The target is the carboxypeptidase regulatory-like domain-containing protein from Gimesia.

Target sequence: MTDWYHRRFGNRLLSELCLLMTACCLSSCSSQEAGPTLVPVSGMVRVNGEPLPKVGISFRPDAEQGNTAPYQPGGAADDTGKYELIAAAKNGAPPGWYKVVVFPYTPPPGSGAPKVKLPTFDKKYSDPATTELRIEVKADAPPGAYDLELK

Starting minibinder sequence: MKVKVWLYNIKEDKHEFLAEYDIKNIKDLAEKLKELGYKIRNLFVVDKDPAWFIVLPRPNNPSNPYEDIQILVKPEDVDKFFEDLEKLDESVFL

Co-folded model of the target and the binder:
Amino acid sequence: MTDWYHRRFGNRLLSELCLLMTACCLSSCSSQEAGPTLVPVSGMVRVNGEPLPKVGISFRPDAEQGNTAPYQPGGAADDTGKYELIAAAKNGAPPGWYKVVVFPYTPPPGSGAPKVKLPTFDKKYSDPATTELRIEVKADAPPGAYDLELK
Amino acid sequence: MKVKVWLYNIKEDKHEFLAEYDIKNIKDLAEKLKELGYKIRNLFVVDKDPAWFIVLPRPNNPSNPYEDIQILVKPEDVDKFFEDLEKLDESVFL
Repeated sequence: MTDWYHRRFGNRLLSELCLLMTACCLSSCSSQEAGPTLVPVSGMVRVNGEPLPKVGISFRPDAEQGNTAPYQPGGAADDTGKYELIAAAKNGAPPGWYKVVVFPYTPPPGSGAPKVKLPTFDKKYSDPATTELRIEVKADAPPGAYDLELK
Repeated sequence: MKVKVWLYNIKEDKHEFLAEYDIKNIKDLAEKLKELGYKIRNLFVVDKDPAWFIVLPRPNNPSNPYEDIQILVKPEDVDKFFEDLEKLDESVFL
């Protein structure tokens, strides 16, 4: 009588425990994000506290800090020095650390756009090998987290 | 729509004219640039009036990290270009 009960209930309990372990594995898998998420990134560009308009901005994934994002987020500062990042033609950038490059642009010939005289800034910011600008892109960043202060 | 394509060297502040294309859409532009040896890795607006865009060629181009492509779009084609940009498939950039 004891062996009959043990075998009967034991098999059911083991089956239910296997289902629970499977459900836990599914819950762990379901917590994974589906593909890369883009975080909105905008800020102000300044040189010595003054707005720096009409510059290009490039966020280079910092592989040494574990950022393997496939995109190179970029944008341009408007007339007020405000920029917004685009990655693969969408607003934002993948989360992670970036080396930030800032460079002046001359408009293409025949555009009719005047060449803007920009404040001088250190050329180190225009080279990914020498730039000191480092930004972590993350959700819920405080105001001003993506502002770029050049010298 | 007609677009003018310039190679811009950021370090030397110099333009080189590459081409003028009559494109159906941005995918068509991407194919034409690929024939010139340039892969599009990003595309974003710099100014809307006059409208010109930056195409970032391959990230991590070790031979010349200072070269960008500039696209000049005629005013009458700007809205169509932006509409196409909003619909553009991510695979164009990969």

All structures and binding effects described here are computed predictions, not measurements.

## Mutant 1: D13N and R41K

Binder Asp13 hydrogen-bonds to target Thr106, while Arg41 grazes target Pro70. The pair is predicted neither to help nor to hurt binding. Asn13 loses the bond and Lys41 rests against target Gln72, so the bond may be dispensable or its loss offset. The starting design remains the running best.

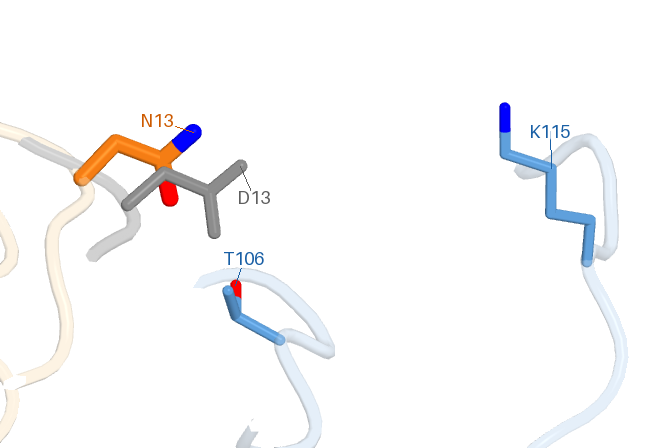
D13N beside target Thr106 and Lys115, with the old side chain gray, the new one orange and target residues blue. Here and below, any dashes link polar atoms that lie close in one sampled model; the discussion ignores those that don't recur across predictions.

## Mutant 2: P50L and Q70S

Pro50, in a binder loop, touches target Ser111 and Ala113; Gln70, on strand 5, meets target Pro108 and hydrogen-bonds to the Thr106 backbone. This mutant is modelled to bind about as tightly as the running best and is set aside. Leu50 trades target Ser111 for Pro107, and the shorter Ser70 loses the bond. New packing of binder Trp52 against Thr106 may compensate.

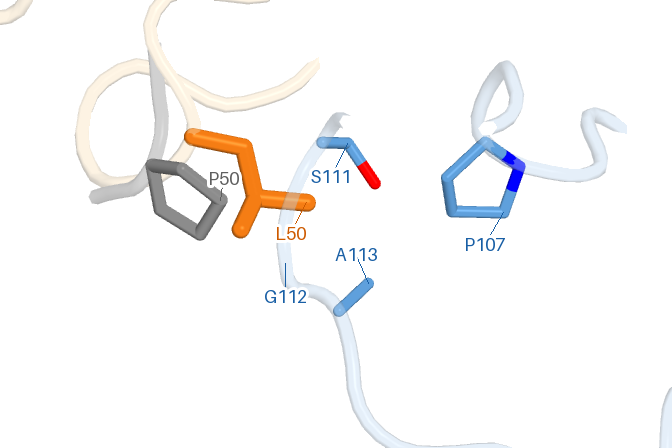
P50L with target Pro107, Ser111 and Ala113.

## Mutant 3: H15Y and W52Y

Binder His15 hydrogen-bonds to the target's Thr106 backbone and lies against Pro108 and Pro109; Trp52 covers target Tyr105, Pro107 and Pro108. Predicted affinity probably stays level with the running best, which stands. Tyr15 keeps the bond and reaches Pro107, perhaps making up for Tyr52, which has no lasting contact.

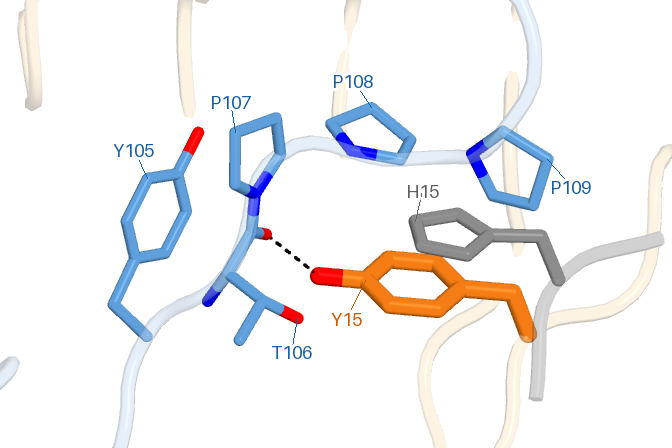
H15Y along target Tyr105 to Pro109.

## Mutant 4: I10Y and W52F

Binder loop residue Ile10 touches target Phe103, and Trp52, on strand 4, covers target Tyr105, Pro107 and Pro108. With both mutations applied, binding is predicted to be enhanced, making this the running best. Tyr10 keeps Phe103, adds target Pro104 and Ser126, and hydrogen-bonds to the latter's backbone, while Phe52 makes no stable contact here. Tyrosine's reach may help, though neither mutation is tested alone.

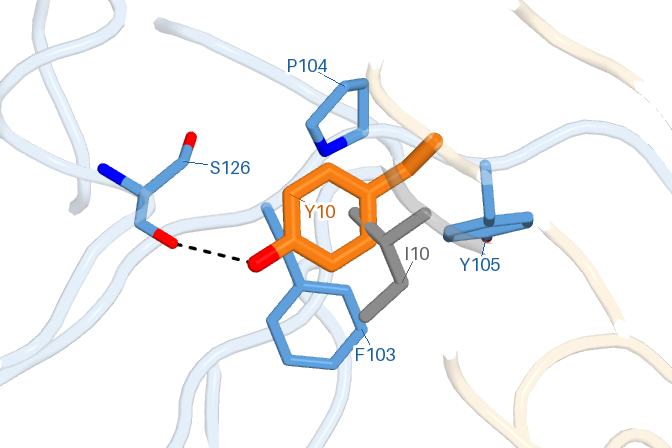
I10Y with target Phe103, Pro104 and Ser126.

## Mutant 5: F53I and D68S

Binder Phe53 has no regular target partner, and Asp68 only brushes target Phe103. This mutant matches the running best in computed binding and is not kept. Neither new residue engages the target, which may explain why little changes despite some rearranged contacts around target Tyr105 and Thr106.

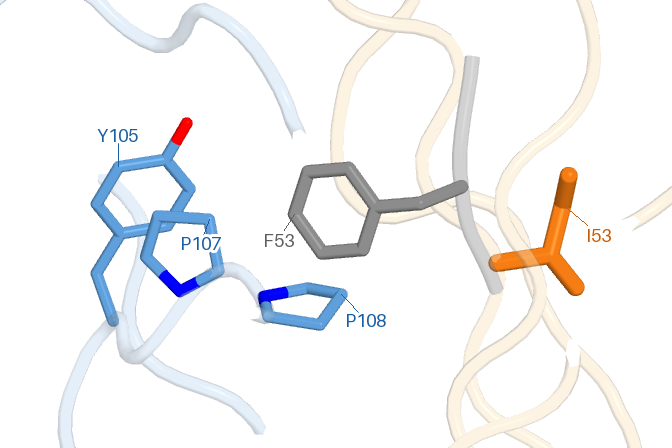
F53I with target Tyr105, Pro107 and Pro108.

## Mutant 6: P57F and N60M

Neither Pro57, on binder strand 4, nor Asn60, in the following loop, holds a target contact. Predicted binding is essentially unchanged, and the running best stays. Phe57 reaches target Phe103 and Met60 skims target Ala69, Pro70 and Gln72; added hydrophobic contact is apparently not enough here.

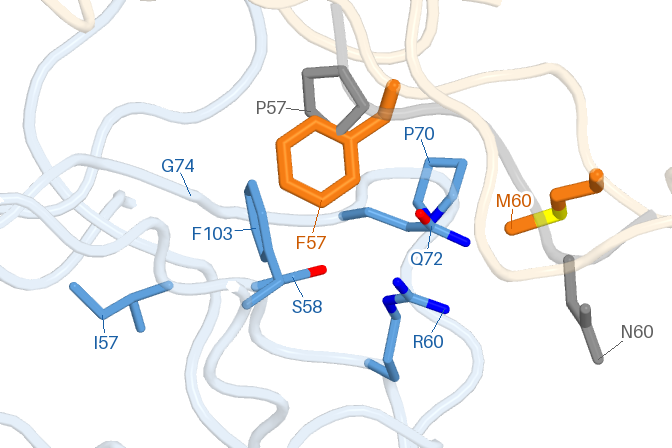
N60M and P57F near target Pro70, Gln72 and Phe103, with the old binder overlaid on the new pose.

## Mutant 7: P59T and D68F

Binder Pro59 lacks a steady partner, and Asp68, on strand 5, grazes target Phe103. In the prediction, these mutations neither help nor hurt binding, and both are dropped. Phe68 packs against Phe103, a seemingly better match than a carboxylate, and Thr59 brushes target Gln72. The contacts do not explain the lack of gain.

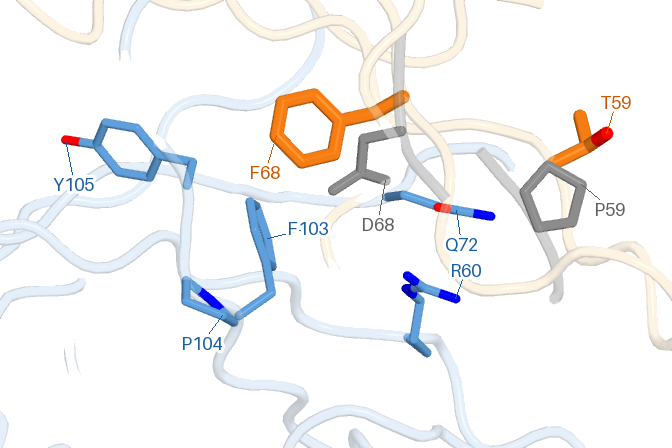
D68F and P59T with target Gln72 and Phe103.

## Mutant 8: P50G and F53L

Binder Pro50 rests on target Ala113, while Phe53 makes no consistent contact. The mutant is expected to bind less tightly than the running best and is discarded. Neither new residue holds the target, although hydrogen bonds to target Arg60 and Tyr105 appear elsewhere. Glycine may cost packing and loosen the loop, or Leu53 may support the fold less well.

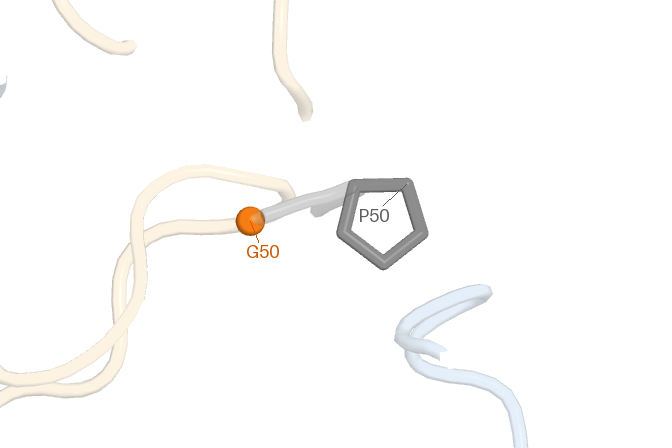
P50G, with the old binder overlaid on the new pose.

## Mutant 9: D68L and L94V

Binder Asp68 skims target Phe103, and the terminal Leu94 lies against target Pro70 and Tyr71. Computed affinity probably remains level, so the running best stands. Leu68 packs against Phe103 while the shorter Val94 lets go of both partners, so a gain and a loss may cancel.

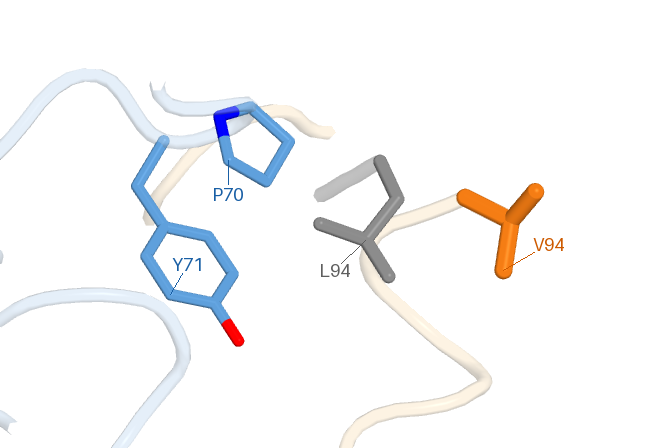
L94V with target Pro70 and Tyr71.

## Mutant 10: Q70V and F93L

Binder Gln70 hydrogen-bonds to the target's Thr106 backbone, and Phe93, in the tail, sits on target Ala88. With these mutations, modelled binding is reduced, and neither is kept. Val70 touches target Pro108 but cannot make the bond; Leu93 meets target Ala88 and Ala89, while its neighbor Leu94 loses target Pro70. Since mutant 2 tolerates losing that bond, the altered tail may be responsible.

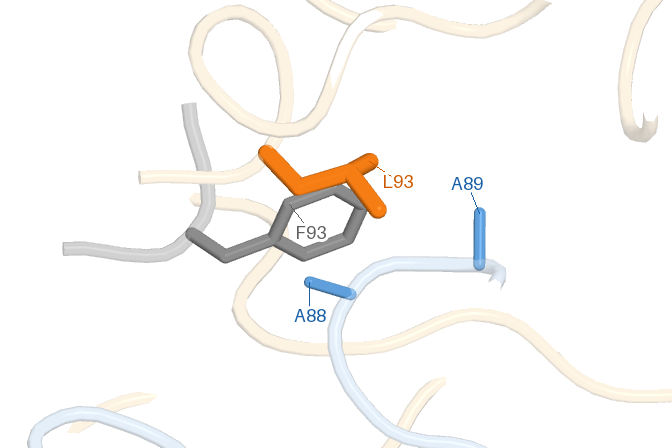
F93L with target Ala88 and Ala89.

## Mutant 11: V46F and F93M

Val46, on binder strand 3, touches target Ala76 and Tyr105, and Phe93 touches target Ala88. This mutant underperforms the running best in predicted binding and is dropped. Phe46 adds target Val55, Gly56 and Phe103, Met93 keeps Ala88, and the binder shifts on the target. The ring at 46 may be too bulky, though losing the ring at 93 could also matter.

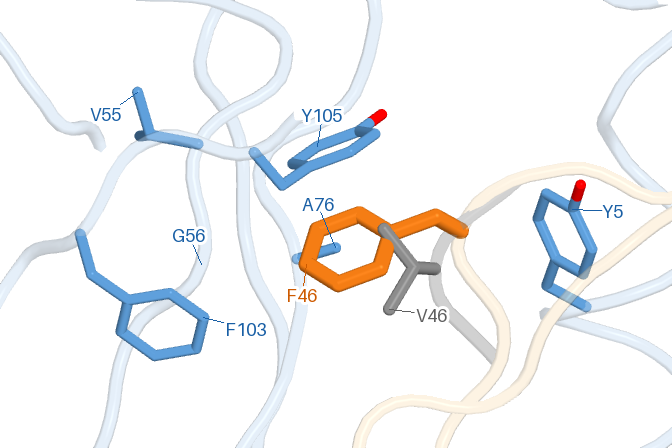
V46F among target Val55, Gly56, Ala76, Phe103 and Tyr105.

## Mutant 12: V46A and D68L

Binder Val46 lies against target Ala76 and Tyr105, while Asp68 hardly reaches target Phe103. Predicted binding improves, and this becomes the running best. Ala46 only brushes Ala76, and Leu68 packs against Phe103. Binder Asp47 gains a hydrogen bond to Tyr105, and binder Tyr8 moves its bond from target Thr106's backbone to its side chain. Mutant 9 shares Leu68 and these bonds without improving, so either Ala46 helps or Val94 masks a benefit there.

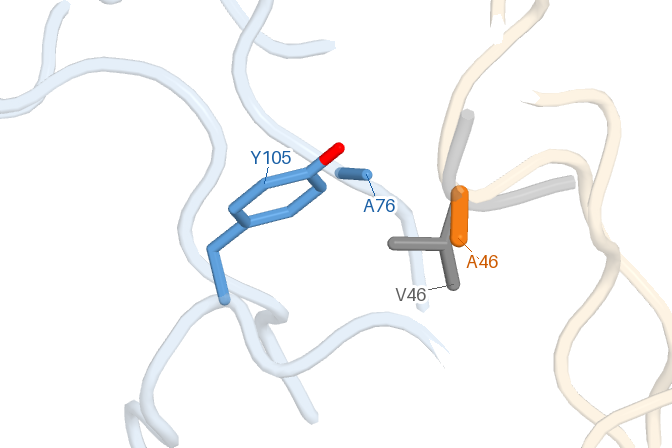
V46A with target Ala76 and Tyr105.

## Mutant 13: F44L and L72Y

Phe44, on binder strand 3, covers target Gly74, Gly75 and Ile86; Leu72, on strand 5, touches target Pro108 and Ser111. The pair is computed to hurt binding and is not kept. Leu44 loses Ile86, and Tyr72 loses Pro108. A flat ring plausibly suits the backbone that glycines leave exposed, but either loss could account for the decline.

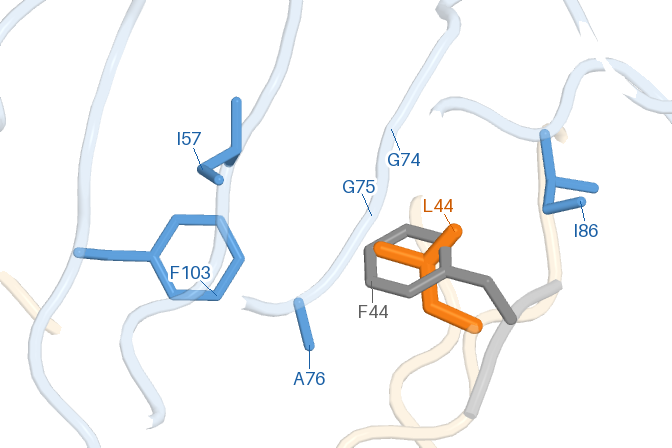
F44L with target Gly74, Gly75 and Ile86.

## Mutant 14: N42K and L68P

Binder Asn42 hydrogen-bonds to the backbone of target Gln72, Ile86 and Ala88, and Leu68 rests on target Phe103. This mutant is predicted to bind far less tightly than the running best and is discarded. Both positions lose their contacts, and binder Phe44 slips off Ile86. Lysine cannot both donate and accept hydrogen bonds as the compact amide does, and proline may distort strand 5; their shares cannot be separated.

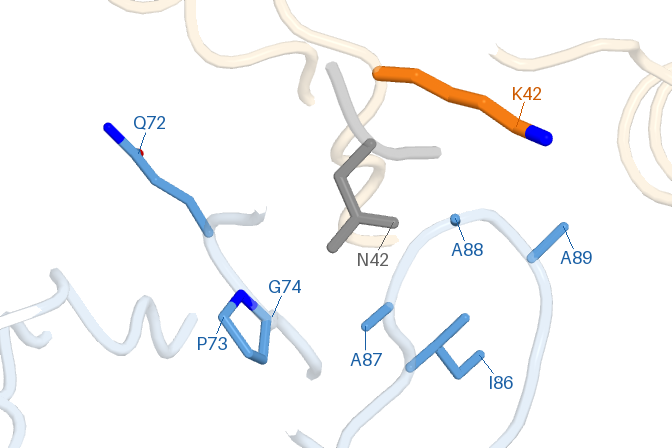
N42K with target Gln72, Ile86 and Ala88.

## Mutant 15: P50I and P59K

Binder Pro50 touches target Ser111 and Ala113, while Pro59 has no stable partner. Predicted affinity probably rises above the running best, and both mutations are carried forward. Ile50 packs against target Pro107 and Ala113, Lys59 stays unengaged, and binder Lys11 gains a salt bridge to target Asp127. Leu50 has the same partners in mutant 2 without a gain, so the benefit may be indirect, perhaps through loop shape.

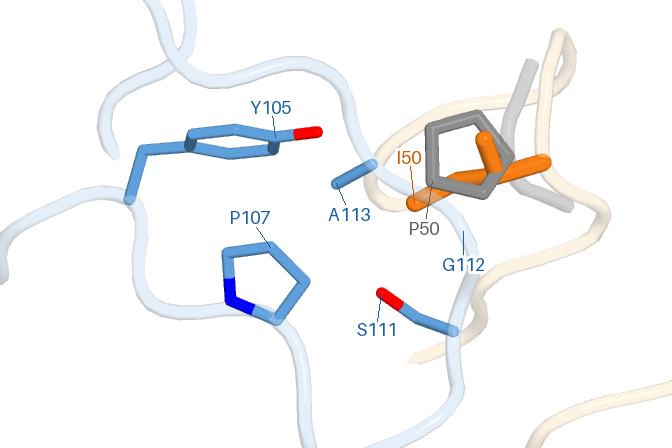
P50I with target Pro107, Ser111 and Ala113.

## Mutant 16: L56I and P65Q

Binder Leu56 touches target Gln72; Pro65 meets target Pro128 and hydrogen-bonds through its own backbone to target Arg60. With both changed, binding is expected to be maintained, and the running best stays. All these contacts survive, plausibly because isoleucine resembles leucine and a backbone bond needs no particular side chain.

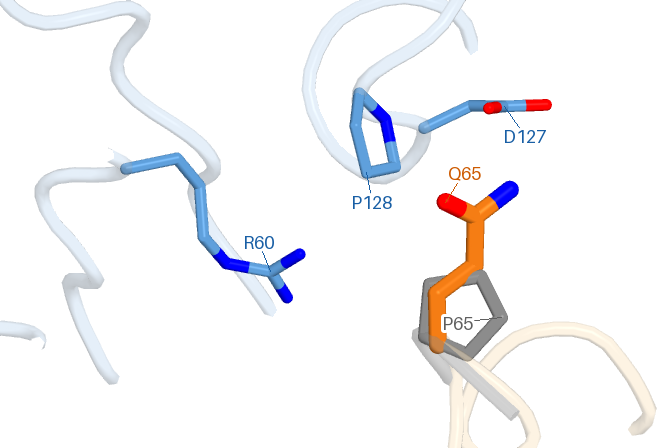
P65Q with target Arg60, Asp127 and Pro128.

## Mutant 17: Y10L and Q70L

Binder Tyr10 now hydrogen-bonds to target Arg60 and touches Val101, Phe103 and Ser126; binder Gln70 bonds to the target's Thr106 backbone and meets Pro108. The mutant matches the running best in modelled binding and is not adopted. Leu10 keeps only Phe103 and Leu70 only Pro108, suggesting that nonpolar packing can suffice at both positions.

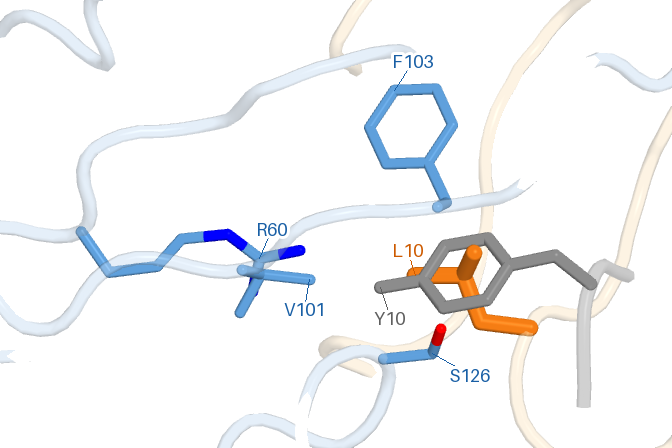
Y10L with target Arg60, Val101, Phe103 and Ser126.

## Mutant 18: H15R and L56Y

Binder His15 bonds to the target's Thr106 backbone and lies along Pro108 and Pro109, while Leu56 touches target Gln72. Predicted binding holds about steady, leaving the running best in place. Arg15 keeps the bond and both prolines. Tyr56 adds a hydrogen bond to the target's Ile57 backbone and packing against Ser58, Gly74 and Phe103. The contacts do not explain why no gain follows.

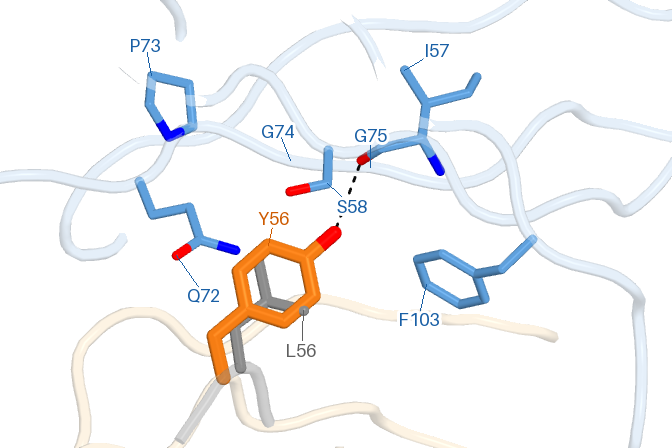
L56Y with target Ile57, Ser58, Gln72, Gly74 and Phe103.

## The final design and what the target favors

The overall best is mutant 15, which carries I10Y, V46A, P50I, W52F, P59K and D68L and is predicted to bind far better than the start, with a confidently modelled interface.

Final sequence: MKVKVWLYNYKEDKHEFLAEYDIKNIKDLAEKLKELGYKIRNLFVADKDIAFFIVLPRKNNPSNPYELIQILVKPEDVDKFFEDLEKLDESVFL

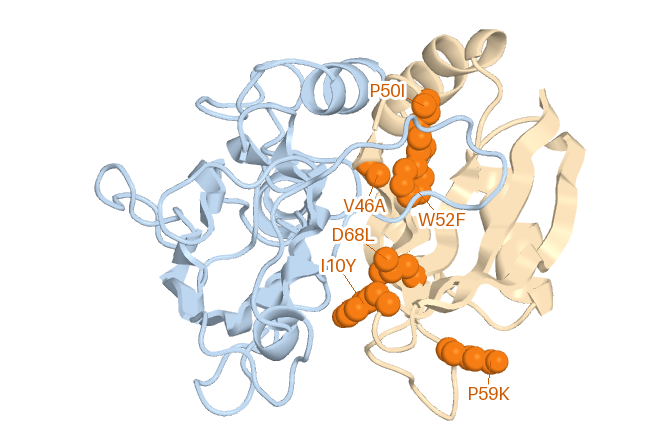
The final complex, with the target pale blue, the binder pale orange and mutated side chains as orange spheres.

Because mutations come in pairs, preferences at single positions are inferences. The predictions favor nonpolar packing around target Phe103, supplied by binder Tyr10, Ile54 and Leu68. They also favor covering the target's proline-rich loop from Tyr105 to Ala113 with rings and aliphatic side chains, here binder Trp6, Tyr8, His15, Ile50, Phe52 and Leu72. Binder Asp47 and Lys11 provide opposite charges for target Lys54 and Asp127.

On binder strand 3, the favored arrangement is a small amide at 42 to bond with target backbone, an aromatic ring at 44 over the target's glycines, and a small side chain at 46. The tail is best left with Phe93 and Leu94. Binder positions 10, 15, 56, 65 and 70 tolerate some variety, and extra contacts alone do not ensure a predicted gain. The changes to avoid are those seen in mutants with weaker predicted binding: above all lysine at 42 with proline at 68, then leucine at 44 with tyrosine at 72, glycine at 50, a bulky ring at 46, and loss of the ring at 93.